# Substitutions in a minibinder against phosphoribosyl-ATP diphosphatase

Target sequence: FTLYGAHRDLPPSLLRQRQMCLRDSGATPNQWLFLYQLEQFLAERKSADPETSYTAKLYASGTKRIAQKVGEEGVETALAATVHDRFELTNEASDLMYHLLVLLQDQDLDLTTVIENLRKRHQ

Starting binder sequence: GPFDVAAFFRSYDAPIDLSMAGWDAIKNRDLSPEELEELARFAREYGLDRLAERAERQKRRKEAQ

Predicted starting complex, target first:
């Protein structure tokens, strides 16, 4: 059999490009910066080809479908927590965050709007 | 027909989109243990270790049935 690792003819620069900025920062506040950078990527995906982009396909499918994904991931997150499956909880919470960000972008909102709203409630 | 894992991995142009599509496929398509094993191998070749772990976990679940 052949080792797949020996066939590194795939475009690794494309796979790496979106993540390098976050790695250079290294600090805990910089990890939160990844959400901002992810948001910018998600906005760019509005013009991507639905045939080659999961996210572009979400936008093309419409608000109702995106909202359904948010609801599904929310329920799955809660279920993973109730059965004490930390692996699934982490994954479902990640899926929830991703789709929530897409939904906000679809509605011309962003995470900053949500954070500011919560900040105002604190004070 | 069967899920063409190699074509799947070639059809996406950004790693986050490929990862999300892979997570969706594992969750929502009824992939066979053989398809899941192949998906895991391709995911590791692309450097998507979390996707590979997810596929391997799903394969074990299906084999336990």
């Amino acid at each position: 059999f052949t080792l797949y690792g020996a066939h590194r003819d795939l475009p690794p620069s494309l796979l790496r490009q979106r993540q390098m900025c976050l790695r250079d920062s290294g600090a805990t506040p910089n990890q939160w910066l990844f959400l901002y950078q992810l948001e910018q990527f998600l906005a760019e995906r509005k013009s991507a080809d639905p045939e080659t982009s999961y996210t572009a396909k979400l936008y093309a499918s419409g608000t109702k479908r995106i909202a359904q994904k948010v609801g599904e991931e929310g329920v799955e997150t809660a279920l993973a927590a109730t059965v004490h499956d930390r692996f699934e909880l982490t994954n479902e919470a990640s899926d929830l965050m991703y789709h929530l960000l897409v939904l906000l972008q679809d509605q011309d909102l962003d995470l900053t709007t949500v954070i500011e709203n919560l900040r105002k409630r604190h004070q | 027909g069967p899920f063409d894992v190699a074509a799947f991995f070639r059809s996406y142009d950004a790693p986050i989109d490929l990862s999300m599509a892979g997570w969706d496929a594992i969750k929502n398509r009824d992939l066979s243990p053989e398809e899941l094993e192949e998906l895991a191998r391709f995911a590791r070749e692309y450097g998507l270790d979390r996707l590979a772990e997810r596929a391997e976990r799903q394969k074990r679940r299906k084999e336990a049935q």

The target was a phosphoribosyl-ATP diphosphatase from Gammaproteobacteria, and the binder was a 65-residue minibinder. The site on the target combined aromatic residues (F41, Y54, F87 and Y98), a polar cluster (R45, S53 and T55) and an acidic patch (E73, E92 and D95). The binder approached it mainly through helix 2, with further contacts from the preceding loop and helix 4.

All structures and outcomes were computed, with each verdict resting on a score for the predicted interface and none on a laboratory measurement. Each variant was built from and compared with the incumbent, the best design up to that point. Residues belong to the binder unless identified as the target's.

## 1. M20Q

M20Q was inferior to the starting design by the score. In helix 2, methionine had rested against target Y54 and Y98, whereas the glutamine variant could not be placed reliably. The side chains are similar in length, so the likely problem was putting a polar amide against aromatic rings that suited a nonpolar partner.

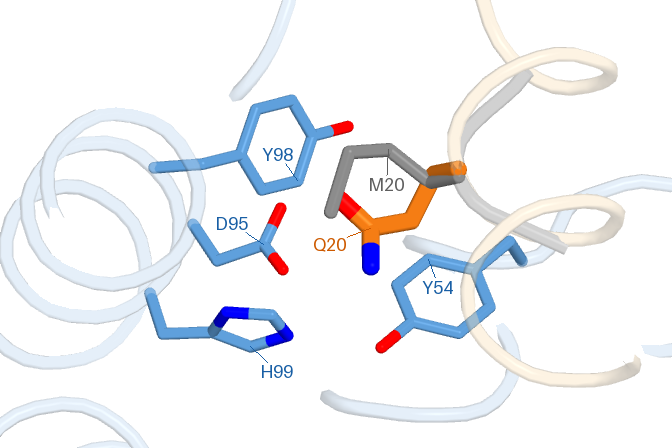
M20Q overlaid on the earlier pose, with the old side chain gray, the new one orange, and target Y54, D95, Y98 and H99 blue. These views use one predicted model apiece and draw its polar contacts as dashes; the text goes by what most predictions agree on, which may be fewer bonds.

## 2. K27Y

The score also rated K27Y inferior. Farther along helix 2, lysine had formed salt bridges with target E73, E92 and D95. Tyrosine removed the positive charge and added a bulky ring, either of which might explain why no dependable binding arrangement emerged.

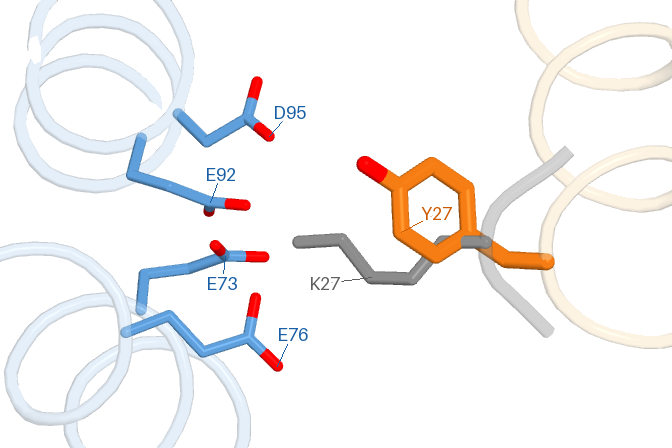
K27Y superimposed on the earlier pose beside target E73, E76, E92 and D95.

## 3. K27N

K27N proved inferior too, leaving the starting design as incumbent. Asparagine could not replace the lysine's salt bridges, and the binder's placement was again uncertain. With both a large and a small neutral residue falling short, the lost charge became a more plausible cause than bulk.

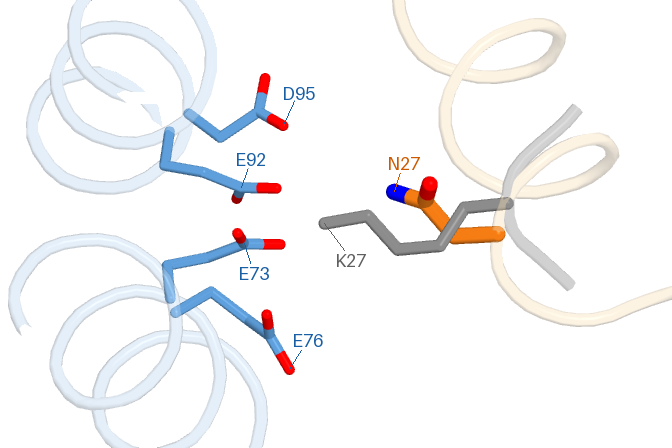
K27N facing target E73, E76, E92 and D95.

## 4. E45K

E45K was comparable to the incumbent by the score and was not kept. This helix 3 glutamate had only grazed target H7, and lysine found no consistent partner. Even a charge reversal apparently mattered little at the edge of the interface.

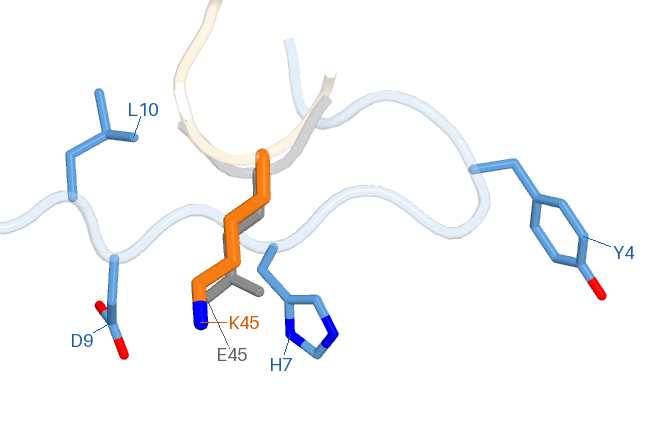
E45K with target Y4, H7, D9 and L10.

## 5. D17E

D17E was far superior by the score and became the incumbent. In helix 2, aspartate had formed a salt bridge with target R45 and hydrogen bonds to target S53 and T55, as well as to the backbone of target Y54 and T55. Glutamate preserved these while adding packing against target F41 and R45.

Elsewhere, M20 met target D95, R50 met target F87, and R54 formed a salt bridge with target E88. The extra methylene may have let this particular binder settle more favorably while its carboxylate stayed anchored.

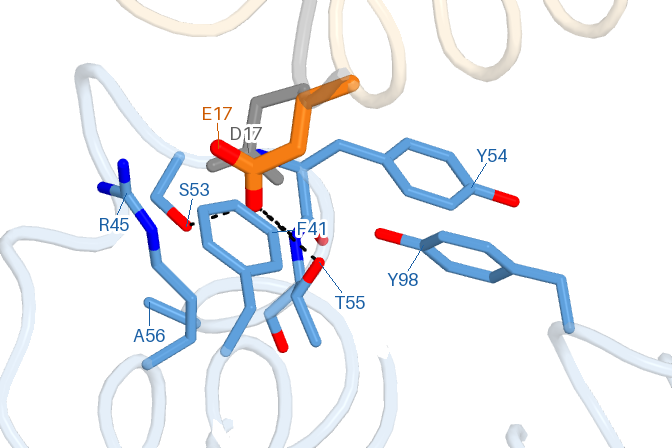
D17E among target F41, R45, S53, Y54, T55 and Y98.

## 6. D13T

D13T left the score essentially level, so the incumbent stayed. The loop aspartate's salt bridge with target R45 gave way to glancing contacts with target R45 and T52. That bridge seemed dispensable, perhaps because E17 already engaged the same arginine.

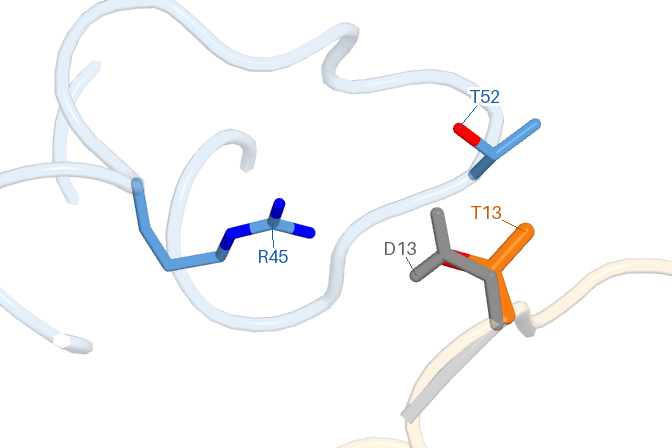
D13T next to target R45 and T52.

## 7. P15R and E17D

Together, P15R and E17D were far inferior by the score. In helix 2, P15 had lain against target Q17 while E17 held the polar cluster, but the variant had no trustworthy placement. Exchanging a rigid proline for a long, charged residue and shortening the acid could both have contributed, and this pairing did not separate them.

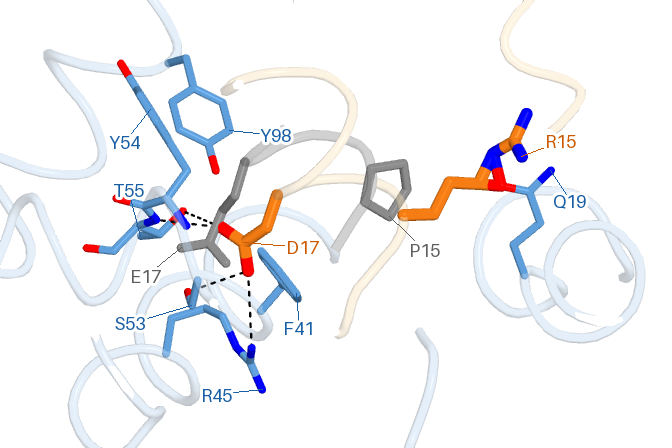
P15R and E17D with target Q19, F41, R45, S53, Y54 and T55.

## 8. A21R

A21R came out inferior by the score. Like alanine, arginine at this helix 2 position touched target Y54, but the binder shifted. Y12 lost its packing against that tyrosine, and E17 lost its hydrogen bond to the same residue's backbone. Accommodating the larger side chain apparently came at the expense of neighboring contacts.

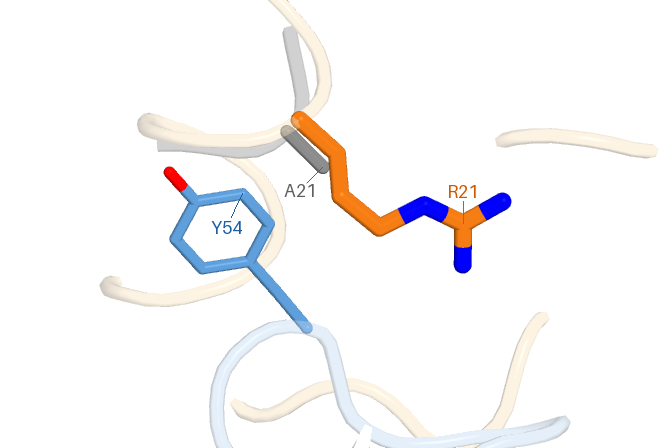
A21R beside target Y54.

## 9. D13W and R57Y

The variant carrying D13W and R57Y was far inferior. D13 had paired with target R45, while R57 in helix 4 had formed a salt bridge with target D85 and leaned on target F87. With both charged residues made aromatic, the predicted complex was too uncertain to interpret, and neither substitution could be blamed individually.

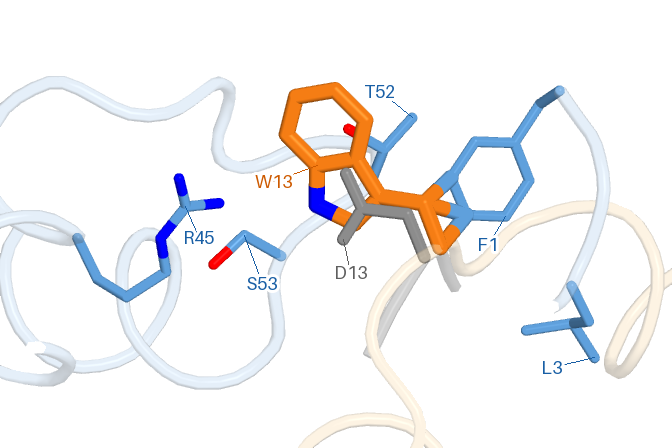
D13W with target F1, L3, R45, T52 and S53.

## 10. P15A and M20F

By the score, P15A with M20F was far inferior. Proline had contacted target Q17, and methionine had fitted against target Y54, D95 and Y98. No reliable arrangement was found for the variant. A rigid phenyl ring might fit poorly where flexible methionine had sat, although losing the proline was another possible cause.

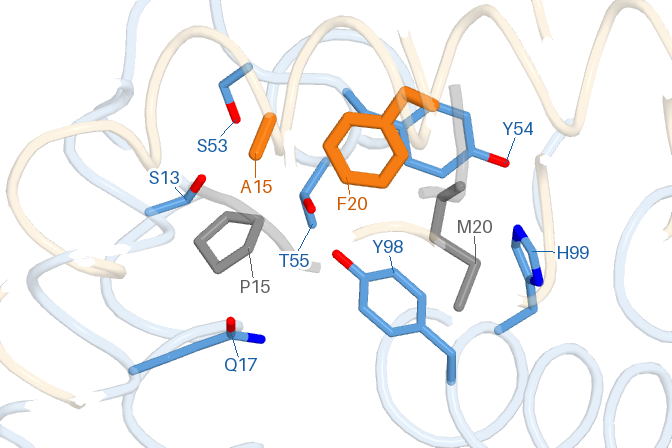
P15A and M20F overlaid on the earlier pose, near target S13, Q17, Y54, Y98 and H99.

## 11. A21M and K27N

Combining A21M with K27N gave a far inferior variant. In the incumbent, A21 touched target Y54, and K27 formed salt bridges with target E72 and E73 despite lying near the positive target K69. The variant's position was unresolved. Crowding at 21 and lost charge at 27 would both agree with earlier results, but their shares remained unknown.

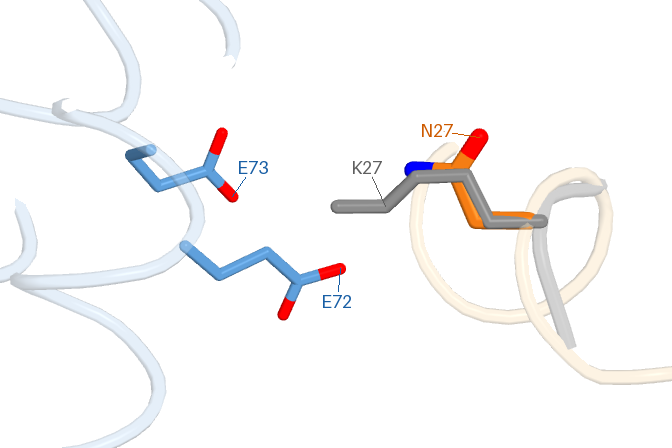
K27N superimposed on the earlier pose beside target E72 and E73.

## 12. E17R and E45D

E17R with E45D was far inferior by the score, and the D17E design remained the incumbent. E45 had lacked a stable partner, whereas E17 had been engaged throughout the polar cluster. Arginine at 17 would be expected to repel target R45, making it the likelier cause, but it was not tested alone and the variant could not be docked with confidence.

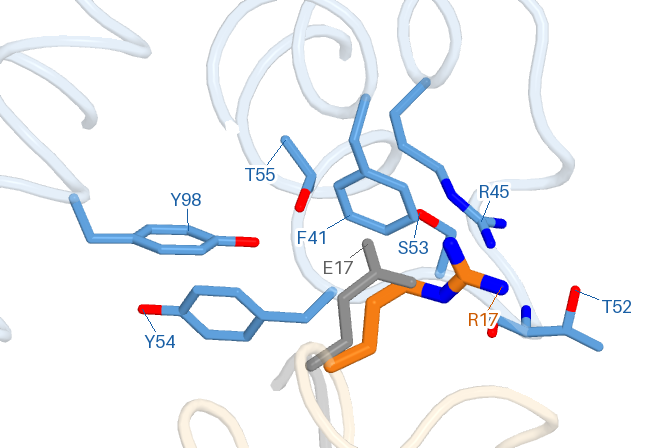
E17R overlaid on the earlier pose among target F41, R45, S53, Y54 and T55.

## 13. W23H

W23H was superior by the score and was carried forward alongside D17E. In helix 2, tryptophan had only brushed target E88, E92 and D95, and histidine made similarly faint contact with target N91 and D95.

The binder shifted, however. K27 gained salt bridges with target E92 and D95 and moved clear of target K69, while D13 gained a hydrogen bond to target T52. In exchange, M20 lost contact with target D95, and R50 lost its hydrogen bond to target N91. The smaller ring probably helped indirectly, by allowing better charge pairing nearby.

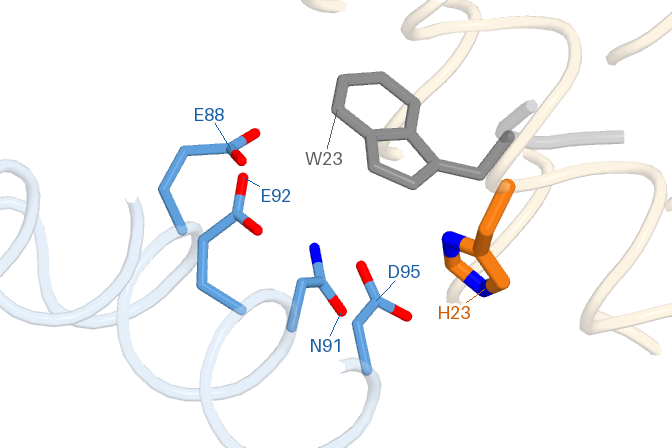
W23H near target E88, N91, E92 and D95.

## 14. R57Y

On its own, R57Y was superior and joined the incumbent. Arginine had formed salt bridges with target D85 and E88 and rested on target F87. Tyrosine hydrogen-bonded to target D85 and lay against target F87 and E88, suggesting that a ring with a polar tip suited this mixed surface. The result cast suspicion on D13W in variant 9, although the background had since changed.

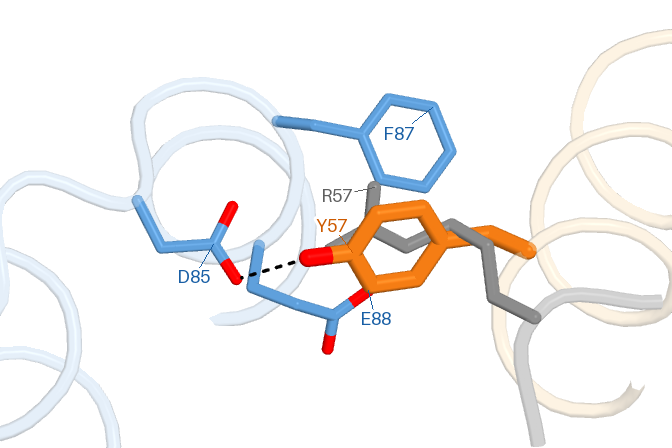
R57Y with target D85, F87 and E88.

## 15. I16L and E17D

The score rated I16L with E17D superior, and both were retained. In helix 2, leucine packed against target F41 and Y98 as isoleucine had. Aspartate gave up glutamate's packing on target F41 and R45, kept its polar contacts, and restored a hydrogen bond to the backbone of target Y54 that the incumbent lacked.

Glutamate had been strongly favored in variant 5, so the preferred length may have depended on the surrounding residues. Alternatively, a benefit from leucine may have outweighed a cost from aspartate.

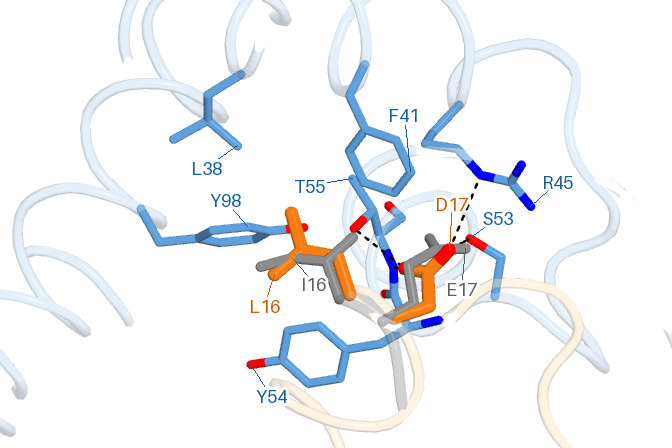
I16L and E17D, with the old binder overlaid on the new pose, among target L38, F41, R45, S53, Y54, T55 and Y98.

## 16. R54N

R54N was inferior by the score and was dropped. From helix 4, arginine had reached target E88, E92 and D95 through salt bridges while contacting target F87 and N91. Asparagine still touched target F87 and hydrogen-bonded to target N91, and R61 picked up a salt bridge with target E88. These apparently did not make up for the charge lost at the acidic patch.

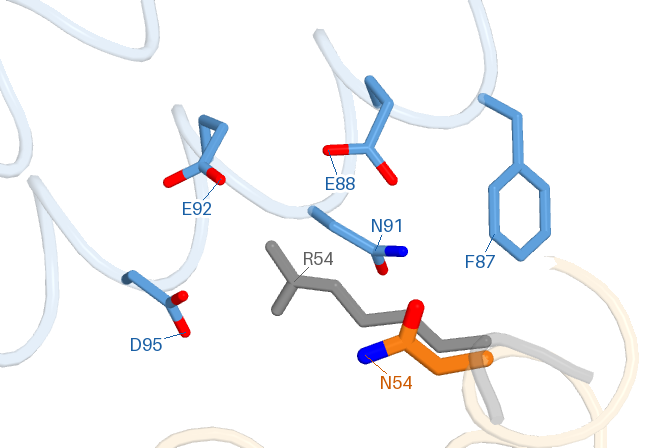
R54N facing target F87, E88, N91, E92 and D95.

## 17. Y12I

Y12I proved far inferior by the score. The loop tyrosine had lain against target S53 and Y54, whereas isoleucine contacted target T52. Neighboring D13 lost both its hydrogen bond and its packing with that threonine, suggesting that the aromatic ring had also helped position the loop.

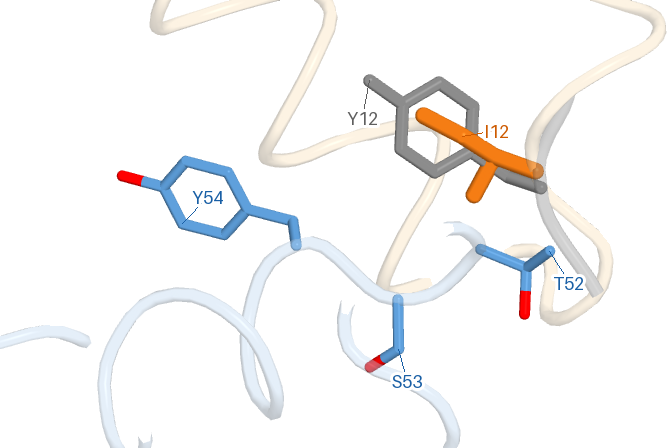
Y12I beside target T52, S53 and Y54.

## The best design and what the predictions favor

Variant 15 was the best overall, far superior to the start by the score and with a confidently predicted interface. It carried I16L, W23H and R57Y, position 17 having returned to aspartate.

Final binder sequence: GPFDVAAFFRSYDAPLDLSMAGHDAIKNRDLSPEELEELARFAREYGLDRLAERAEYQKRRKEAQ

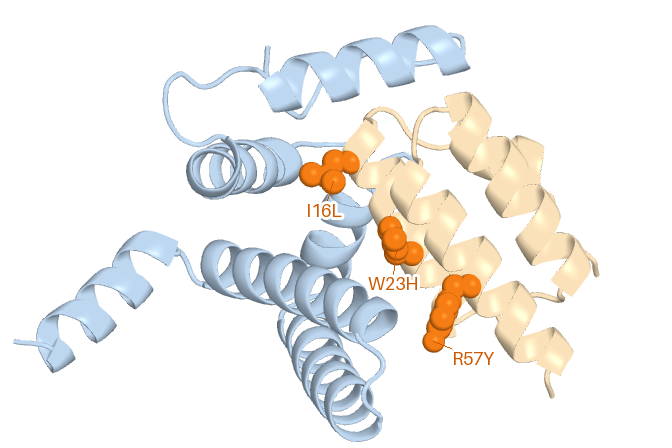
The final complex, with the target pale blue, the binder pale orange and the side chains that differ from the start as orange spheres.

The predictions favored an acid at binder position 17 to engage target R45 and the hydrogen-bond donors of target S53 through T55, with aspartate or glutamate best judged alongside its neighbors. Around it, they favored tyrosine at 12, a branched hydrophobic residue at 16, flexible methionine at 20 and small alanine at 21, together covering target F41, Y54 and Y98.

The target's acidic surface was best matched by long, positive side chains, lysine at 27 and arginine at 54. Histidine was preferred to tryptophan at 23, and tyrosine to arginine at 57, beside target D85 and F87. Threonine at 13 and lysine at 45 were tolerated without benefit.

For predicted binding, the changes to avoid were a polar amide at 20, a bulky residue at 21, neutral replacements at 27 or 54, and loss of the ring at 12. A positive charge at 17 also looked unfavorable, though that evidence came only from a paired substitution.